Mutating a minibinder against a UspA domain protein

The target is a UspA domain protein from Pseudomonadota: MYSRLLVPLDGSSTANLALHHAAVLARLSGATIILLHIIEEMKHSNGFERPRIYLEEVRPGFLAAGQKLLDEAALWLRQEGLTVETVLLESKGERVSVLIAQQALATGCELVVLGTHGRRGVDRLLLGSDAEQLARIAPVPVMLVRQPHSVIATATPGQGGTPA

The starting design is a helical minibinder of 81 residues: QNLEEEFKKEYQKLEPQYSIVLYNIWIKAPKKMKEMGYSKEELLKFLDEYLEELLEYMEKEGSKDIEIYKKIRKKIIKEFQ

Modelled complex:
């Protein structure tokens, strides 16, 4: 039985769908959910940011936004009665798939639950590059969660559930 | 490719906040400046000024990474001479 589940988050609708699936699994099994957010700071750099500006203004903003994403998801999971841990990383130029694989081992997770990153409007036919790469290299099973064909996810996470 | 591998080995030794700044100056800025038509002399002047600014910042903060950074700084300058 899987006792620790790794759930990468990036604020996307597919990542939030993956989180909901992981929550269902955790309710059934009693698993702890490990939330992971990776800041891809080098991907968004223009190459000329002055050191002081980046260190004192840009980076603190990235860290705060990433922590807020994790805190909101963790709060939701705890309100659902689940045990949750969070991990915030800066990529340092490493591939997201490699970092996810490394974190699965480092945190003792036995399953990764990951949303696919499809192409605009037709993502049900293609995998995002990170999901494809992770499926090849992961040291543990990977559950890939995609959006349904007839529904484009328009809901935003961060609000509690709407219980019936 | 050898340059990116060498960069990865070196910046893994630094705190994350300094790695992105070195990535900018070792990898991104030189590539962009070449595409924009800057001379080698202009690139080296930019690198010298930028790398000095980072060193001054690290010294003010009392960073434990200063000696590692100085080694990396020498490699960057040599790479583009």
């Amino acid at each position: 039985m899987y006792s620790r589940l790794l759930v990468p988050l990036d604020g996307s609708s597919t990542a939030n769908l993956a989180l909901h699936h992981a929550a269902v699994l955790a309710r059934l099994s009693g698993a702890t959910i490990i939330l992971l957010h990776i800041i891809e700071e080098m991907k968004h750099s223009n190459g000329f940011e002055r050191p002081r500006i980046y260190l004192e203004e840009v980076r603190p903003g990235f860290l705060a936004a990433g922590q807020k994403l994790l805190d909101e998801a963790a709060l939701w999971l705890r309100q659902e009665g689940l045990t949750v841990e969070t991990v915030l990383l800066e990529s340092k130029g490493e591939r997201v798939s490699v970092l996810i694989a490394q974190q699965a081992l480092a945190t003792g997770c036995e399953l990764v639950v990951l949303g696919t990153h499809g192409r605009r409007g037709v993502d049900r036919l293609l995998l995002g590059s990170d999901a494809e790469q992770l499926a090849r290299i992961a040291p543990v099973p990977v559950m890939l969660v995609r959006q349904p064909h007839s529904v484009i996810a328009t809901a935003t996470p961060g609000q509690g559930g709407t219980p019936a | 490719q050898n340059l990116e591998e060498e960069f990865k080995k070196e910046y893994q030794k630094l705190e994350p906040q300094y790695s992105i700044v070195l990535y900018n100056i070792w990898i991104k800025a030189p590539k962009k400046m070449k595409e924009m038509g800057y001379s080698k002399e202009e690139l080296l002047k930019f690198l010298d000024e930028y790398l000095e600014e980072l060193l001054e910042y690290m010294e003010k903060e009392g960073s434990k990474d200063i000696e590692i950074y100085k080694k990396i700084r020498k490699k960057i300058i040599k790479e583009f001479q």

The site centres on a target loop running from Ser45 to Arg50. Flanking helices contribute Met42, Pro51, Tyr54 and Leu55, and a second loop adds Lys92. The binder meets this surface mainly with its second and third helices. All structures and binding outcomes here are computed, not measured. Each trial mutates the best binder so far, called the reference.

1. We mutate valine 21 to tryptophan in helix 2, where the valine rests against target Pro51. Relative to the reference, the predicted outcome is a large loss. The variant has no reliable modelled pose, possibly because the bulky indole cannot fit where a small side chain meets the proline. Val21 stays.

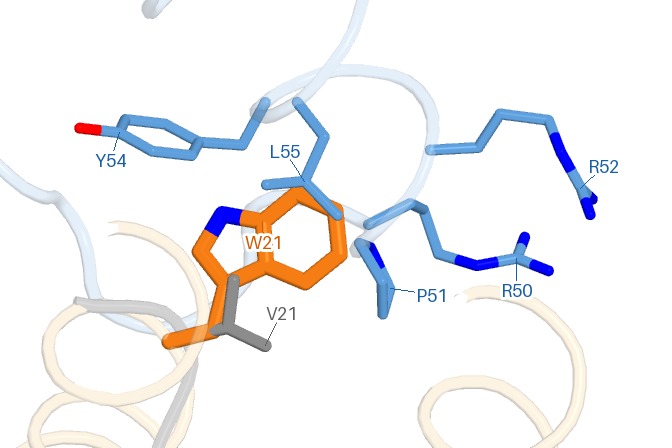
Valine 21 to tryptophan is overlaid on the earlier pose, with the old side chain gray, the new one orange and target residues, including Pro51, Tyr54 and Leu55, blue. Throughout, dashed lines are the polar contacts of just the one model drawn; some don't hold up in repeat predictions, and the text doesn't count them.

2. This trial pairs tyrosine 50 to lysine with tyrosine 57 to methionine, both in helix 3. Tyr50 hydrogen-bonds to the backbone of target Glu49 and touches target Arg50 and Pro51, while Tyr57 lies against target Arg52, Leu55 and Glu56. Binding is expected to be much looser than the reference's. No dependable pose emerges. Losing two aromatic surfaces may be responsible, but the effects cannot be separated, and both tyrosines remain.

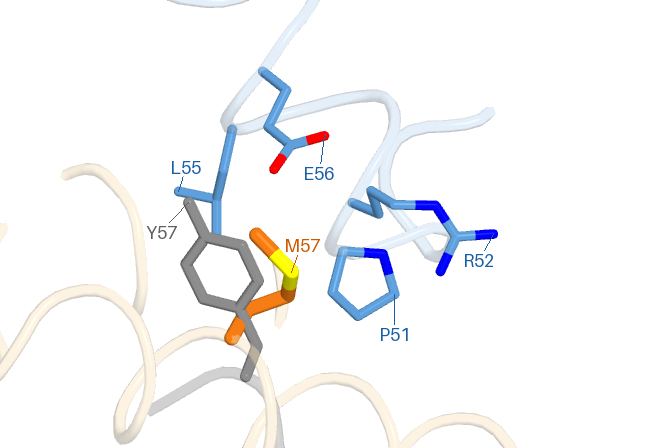
Tyrosine 57 to methionine is shown beside target Arg52, Leu55 and Glu56.

3. We change leucine 54 to isoleucine, at a helix 3 position touching target Pro51. Predicted binding is on par with that of the reference. Isoleucine keeps the proline contact, suggesting that either hydrophobic shape serves. Binder Lys8 and Gln12 gain contacts with target Glu94 and Lys92, respectively, without evident benefit. We keep leucine.

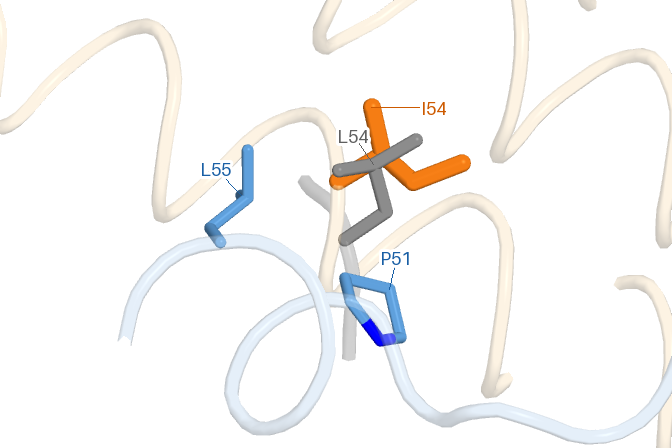
Leucine 54 to isoleucine is shown with target Pro51 and Leu55.

4. Serine 19 to asparagine in helix 2 accompanies glutamate 53 to arginine in helix 3. The serine touches target Lys92, and the glutamate forms a salt bridge with target Arg50 while contacting Pro51. Bearing both mutations, the binder is predicted to bind far less strongly. It cannot be placed with confidence. Turning a charge attraction into a repulsion is a plausible cause, though Asn19 may contribute. Neither mutation is kept.

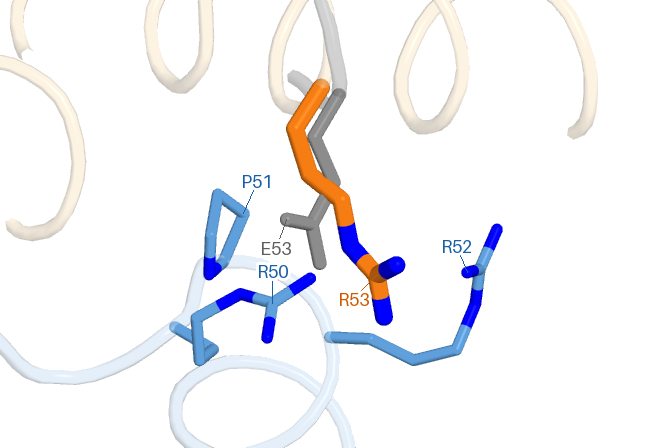
Glutamate 53 to arginine is overlaid on the earlier pose near target Arg50, Pro51 and Arg52.

5. A single mutation, glutamate 53 to phenylalanine, replaces that same partner of target Arg50 with an uncharged ring. The modelled grip on the target loosens greatly, and no trustworthy pose results. Since no positive charge is added, losing the salt bridge may be damaging enough, although the ring's bulk could also matter. Glu53 stays.

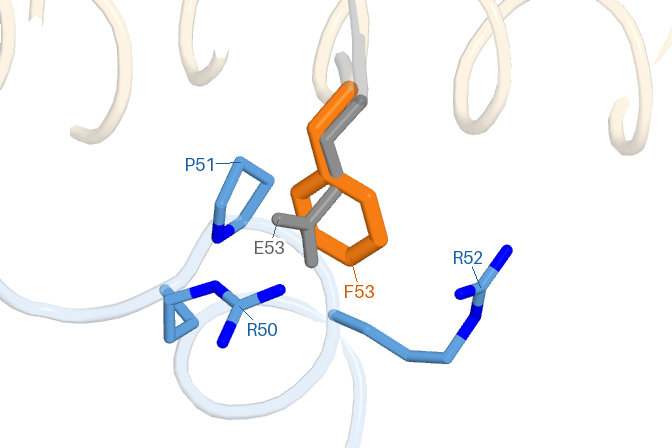
Glutamate 53 to phenylalanine is overlaid on the earlier pose near target Arg50, Pro51 and Arg52.

6. In helix 2 we mutate asparagine 24 to leucine. The asparagine hydrogen-bonds to target Ser45 and Glu49 and touches Gly47. The predicted outcome is a gain over the reference. Leucine nestles against target Ser45, Gly47 and Tyr54, and binder Val21 now reaches that tyrosine too. The asparagine's hydrogen bonds disappear, as do those from binder Lys32 and Tyr50 to the backbone of target Asn46 and Glu49. A medium-sized nonpolar side chain beside the target's aromatic ring apparently outweighs these losses. This variant becomes the reference.

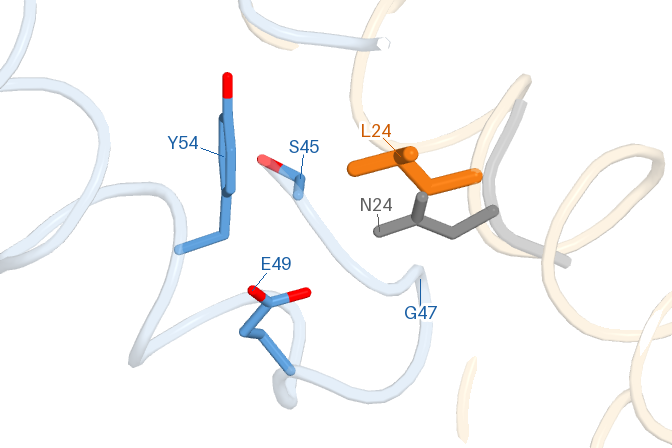
Asparagine 24 to leucine is shown among target Ser45, Gly47, Glu49 and Tyr54.

7. We combine tyrosine 18 to isoleucine with valine 21 to alanine in helix 2. Tyr18 touches target Leu55, and Val21 sits against target Pro51, Tyr54 and Leu55. Computed binding is far worse than that of the reference, and the pose is uncertain. The smaller side chains may leave this hydrophobic patch poorly covered, though neither can be blamed individually. Both mutations are dropped.

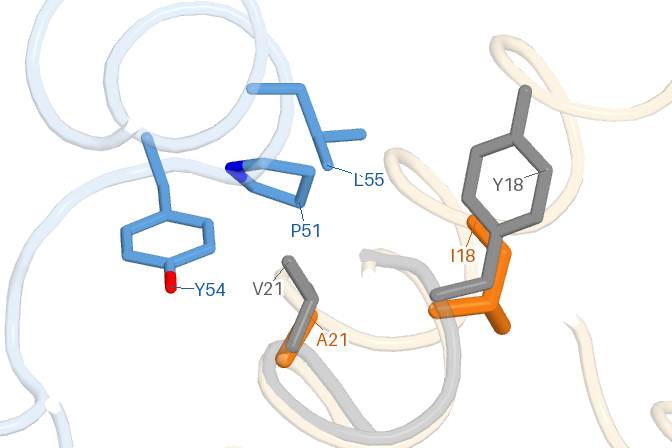
Tyrosine 18 to isoleucine and valine 21 to alanine are shown with target Pro51, Tyr54 and Leu55.

8. Next comes tyrosine 50 to arginine. In the current reference, this tyrosine hydrogen-bonds to the backbone of target Phe48 and leans on target Phe48, Arg50 and Pro51. With the mutation, the binder is predicted to bind with roughly unchanged strength. The arginine preserves the backbone bond but sits near the like-charged target Arg50, which loses a salt bridge with binder Glu49. This tolerance hints that losing Tyr57 mattered in trial 2, although that trial used lysine and a different reference. Tyr50 is retained.

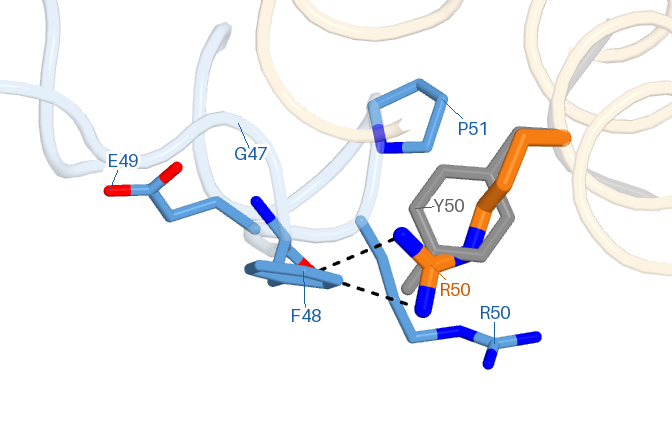
Tyrosine 50 to arginine is shown along target Gly47 through Pro51.

9. This trial joins leucine 24 to glutamate with isoleucine 66 to valine. Leu24 contacts target Ser45, Gly47 and Tyr54, whereas Ile66, in helix 4, has no consistent contact with the target. The predicted grip loosens sharply, leaving no reliable pose. Burying a negative charge near target Glu49 is a likely cause, but an effect of Val66 on the binder's fold cannot be excluded. The reference stands.

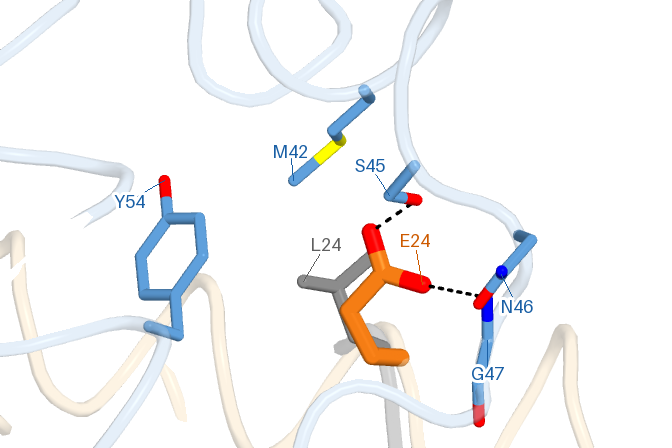
Leucine 24 to glutamate is shown with target Met42, Ser45, Gly47 and Tyr54.

10. We mutate tyrosine 23 to arginine in helix 2 and leucine 54 to phenylalanine in helix 3. The old residues touch target Met42 and Pro51, respectively. Against the reference, the computed outcome is a gain. Both contacts persist, and Arg23 adds a hydrogen bond to the backbone of target Lys92. Binder Lys28 and Lys32 gain bonds to the backbone of target Lys43 and Asn46, while binder Tyr50 leaves target Pro51. The added bonds or the ring against the proline could explain the benefit, so the credit belongs to the pair. Both enter the new reference.

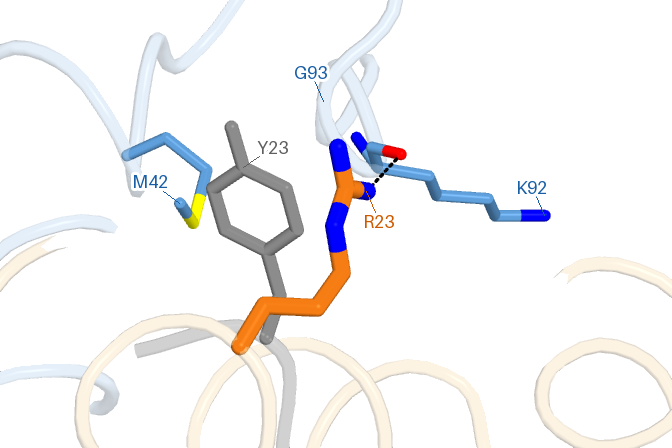
Tyrosine 23 to arginine is shown beside target Met42, Lys92 and Gly93.

11. In helix 2 we change lysine 32 to glutamate. The lysine hydrogen-bonds to the backbone of target Asn46 and lies along target Phe48. Binding is expected to be looser than the reference's. Glutamate still touches Phe48 but loses the bond, probably because a carboxylate cannot donate a hydrogen to a backbone carbonyl. Binder Lys28 also parts from target Gly47. Lys32 stays.

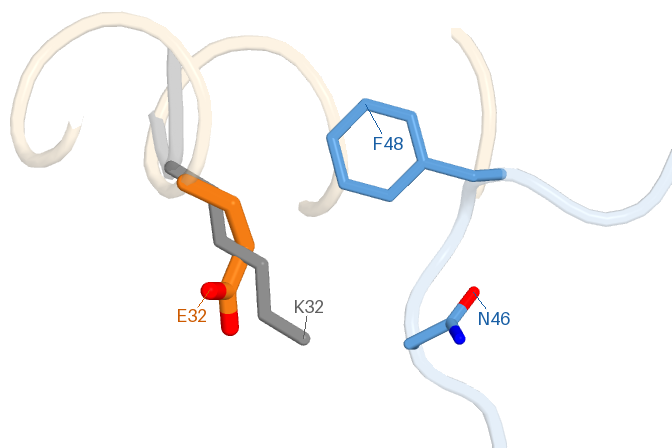
Lysine 32 to glutamate is shown with target Asn46 and Phe48.

12. Lysine 28 to asparagine in helix 2 is paired with glutamate 53 to lysine. Lys28 hydrogen-bonds to the backbone of target Met42, Lys43 and Ser45, and Glu53 makes its salt bridge with target Arg50. Predicted binding is far worse than that of the reference, with no credible pose. Asparagine may be too short to reach the backbone, but every replacement of Glu53 has fared badly, so the share of Asn28 is unknown. Neither is adopted.

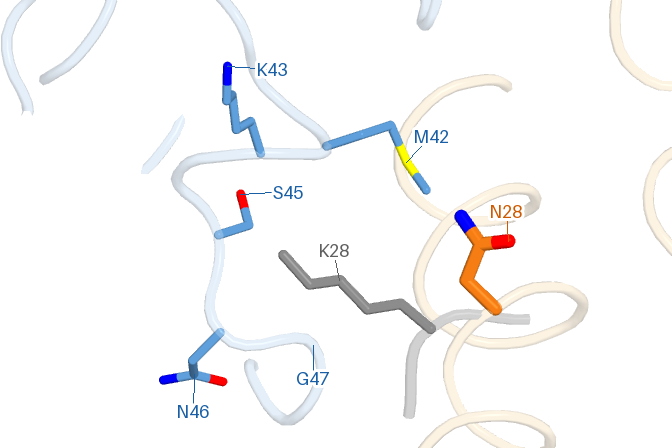
Lysine 28 to asparagine is overlaid on the earlier pose near target Met42, Lys43 and Ser45.

13. We mutate leucine 24 to tyrosine, where the leucine now touches target Met42, Ser45, Gly47 and Tyr54. Bearing tyrosine, the binder is predicted to bind far less strongly. The ring touches the same residues, so those contacts do not explain the drop. Binder Arg23 loses contact with target Met42, however, and binder Lys28 loses its bond to target Lys43, suggesting that the extra bulk disturbs its neighbours. Leu24 remains.

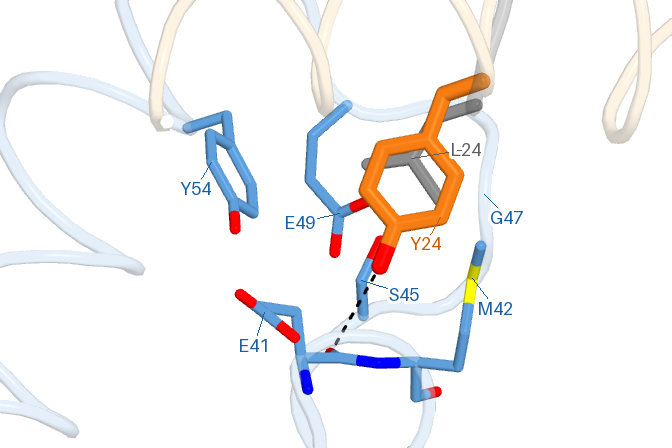
Leucine 24 to tyrosine is shown among target Met42, Ser45, Gly47 and Tyr54.

14. Phenylalanine 46 to tyrosine adds a hydroxyl to a helix 3 ring that rests on target Phe48. The modelled grip neither tightens nor loosens appreciably. Tyrosine only grazes target Gly47 and Phe48, and binder Leu24 slips away from Gly47. Close contact here may be dispensable because other binder residues also surround Phe48. The reference is unchanged.

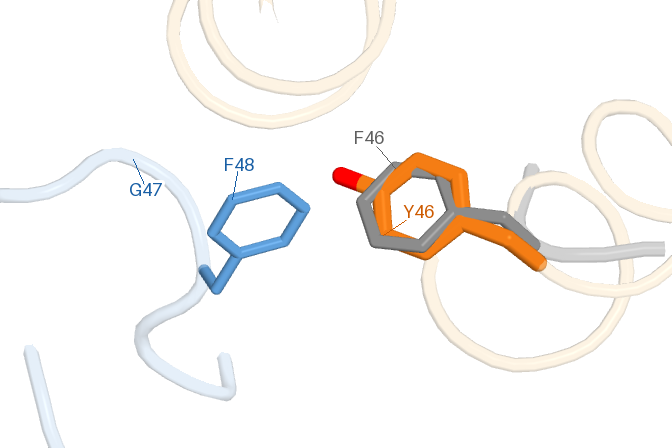
Phenylalanine 46 to tyrosine is shown beside target Gly47 and Phe48.

15. We combine arginine 23 to glutamate with leucine 24 to isoleucine. Arg23 touches target Met42 and bonds to the backbone of target Lys92, while Leu24 sits among target Met42, Ser45, Gly47 and Tyr54. Relative to the reference, the predicted outcome is a loss. Both new side chains keep their packing partners, but the Lys92 bond vanishes, as does the bond from binder Lys28 to target Lys43. New packing elsewhere, including binder Met36 on target Phe48, does not compensate. The missing bonds or isoleucine's different branching could be responsible. Both mutations are discarded.

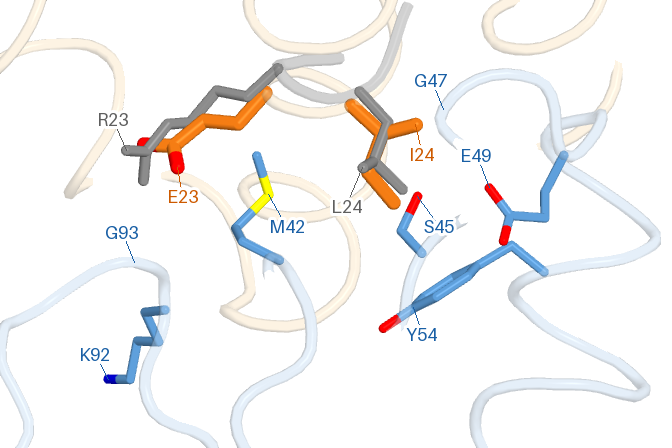
Arginine 23 to glutamate and leucine 24 to isoleucine are shown with target Met42, Ser45, Tyr54 and Lys92.

The best design comes from trial 10 and carries asparagine 24 to leucine, tyrosine 23 to arginine and leucine 54 to phenylalanine. It is predicted to bind far better than the starting design, with a confidently modelled interface.

Its sequence is: QNLEEEFKKEYQKLEPQYSIVLRLIWIKAPKKMKEMGYSKEELLKFLDEYLEEFLEYMEKEGSKDIEIYKKIRKKIIKEFQ

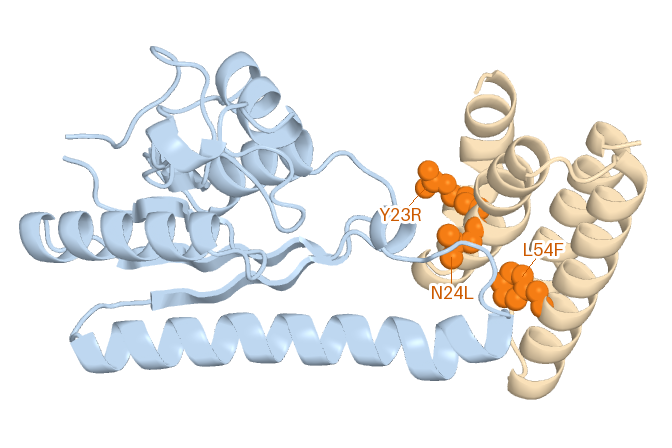
The final complex shows the target in pale blue and the binder in pale orange, with side chains that differ from the start as orange spheres.

Against this target, the predictions favor a closely fitted nonpolar centre over its Met42, Pro51, Tyr54 and Leu55. Leucine does best among the residues tried at binder position 24, as does valine at 21, and large aromatic rings should be avoided at both. Binder position 54 accepts several hydrophobic shapes, and positions 46 and 50 tolerate some change. Binder Tyr18 and Tyr57 seem worth keeping, and a negative charge at 24 worth avoiding, though that evidence comes from paired mutations.

Around this centre, the predictions favor glutamate at binder position 53, facing target Arg50, over an aromatic or positive residue. They also favor long, positively charged hydrogen-bond donors at binder positions 23, 28 and 32 to reach the target's backbone, a preference tested on its own only at 32.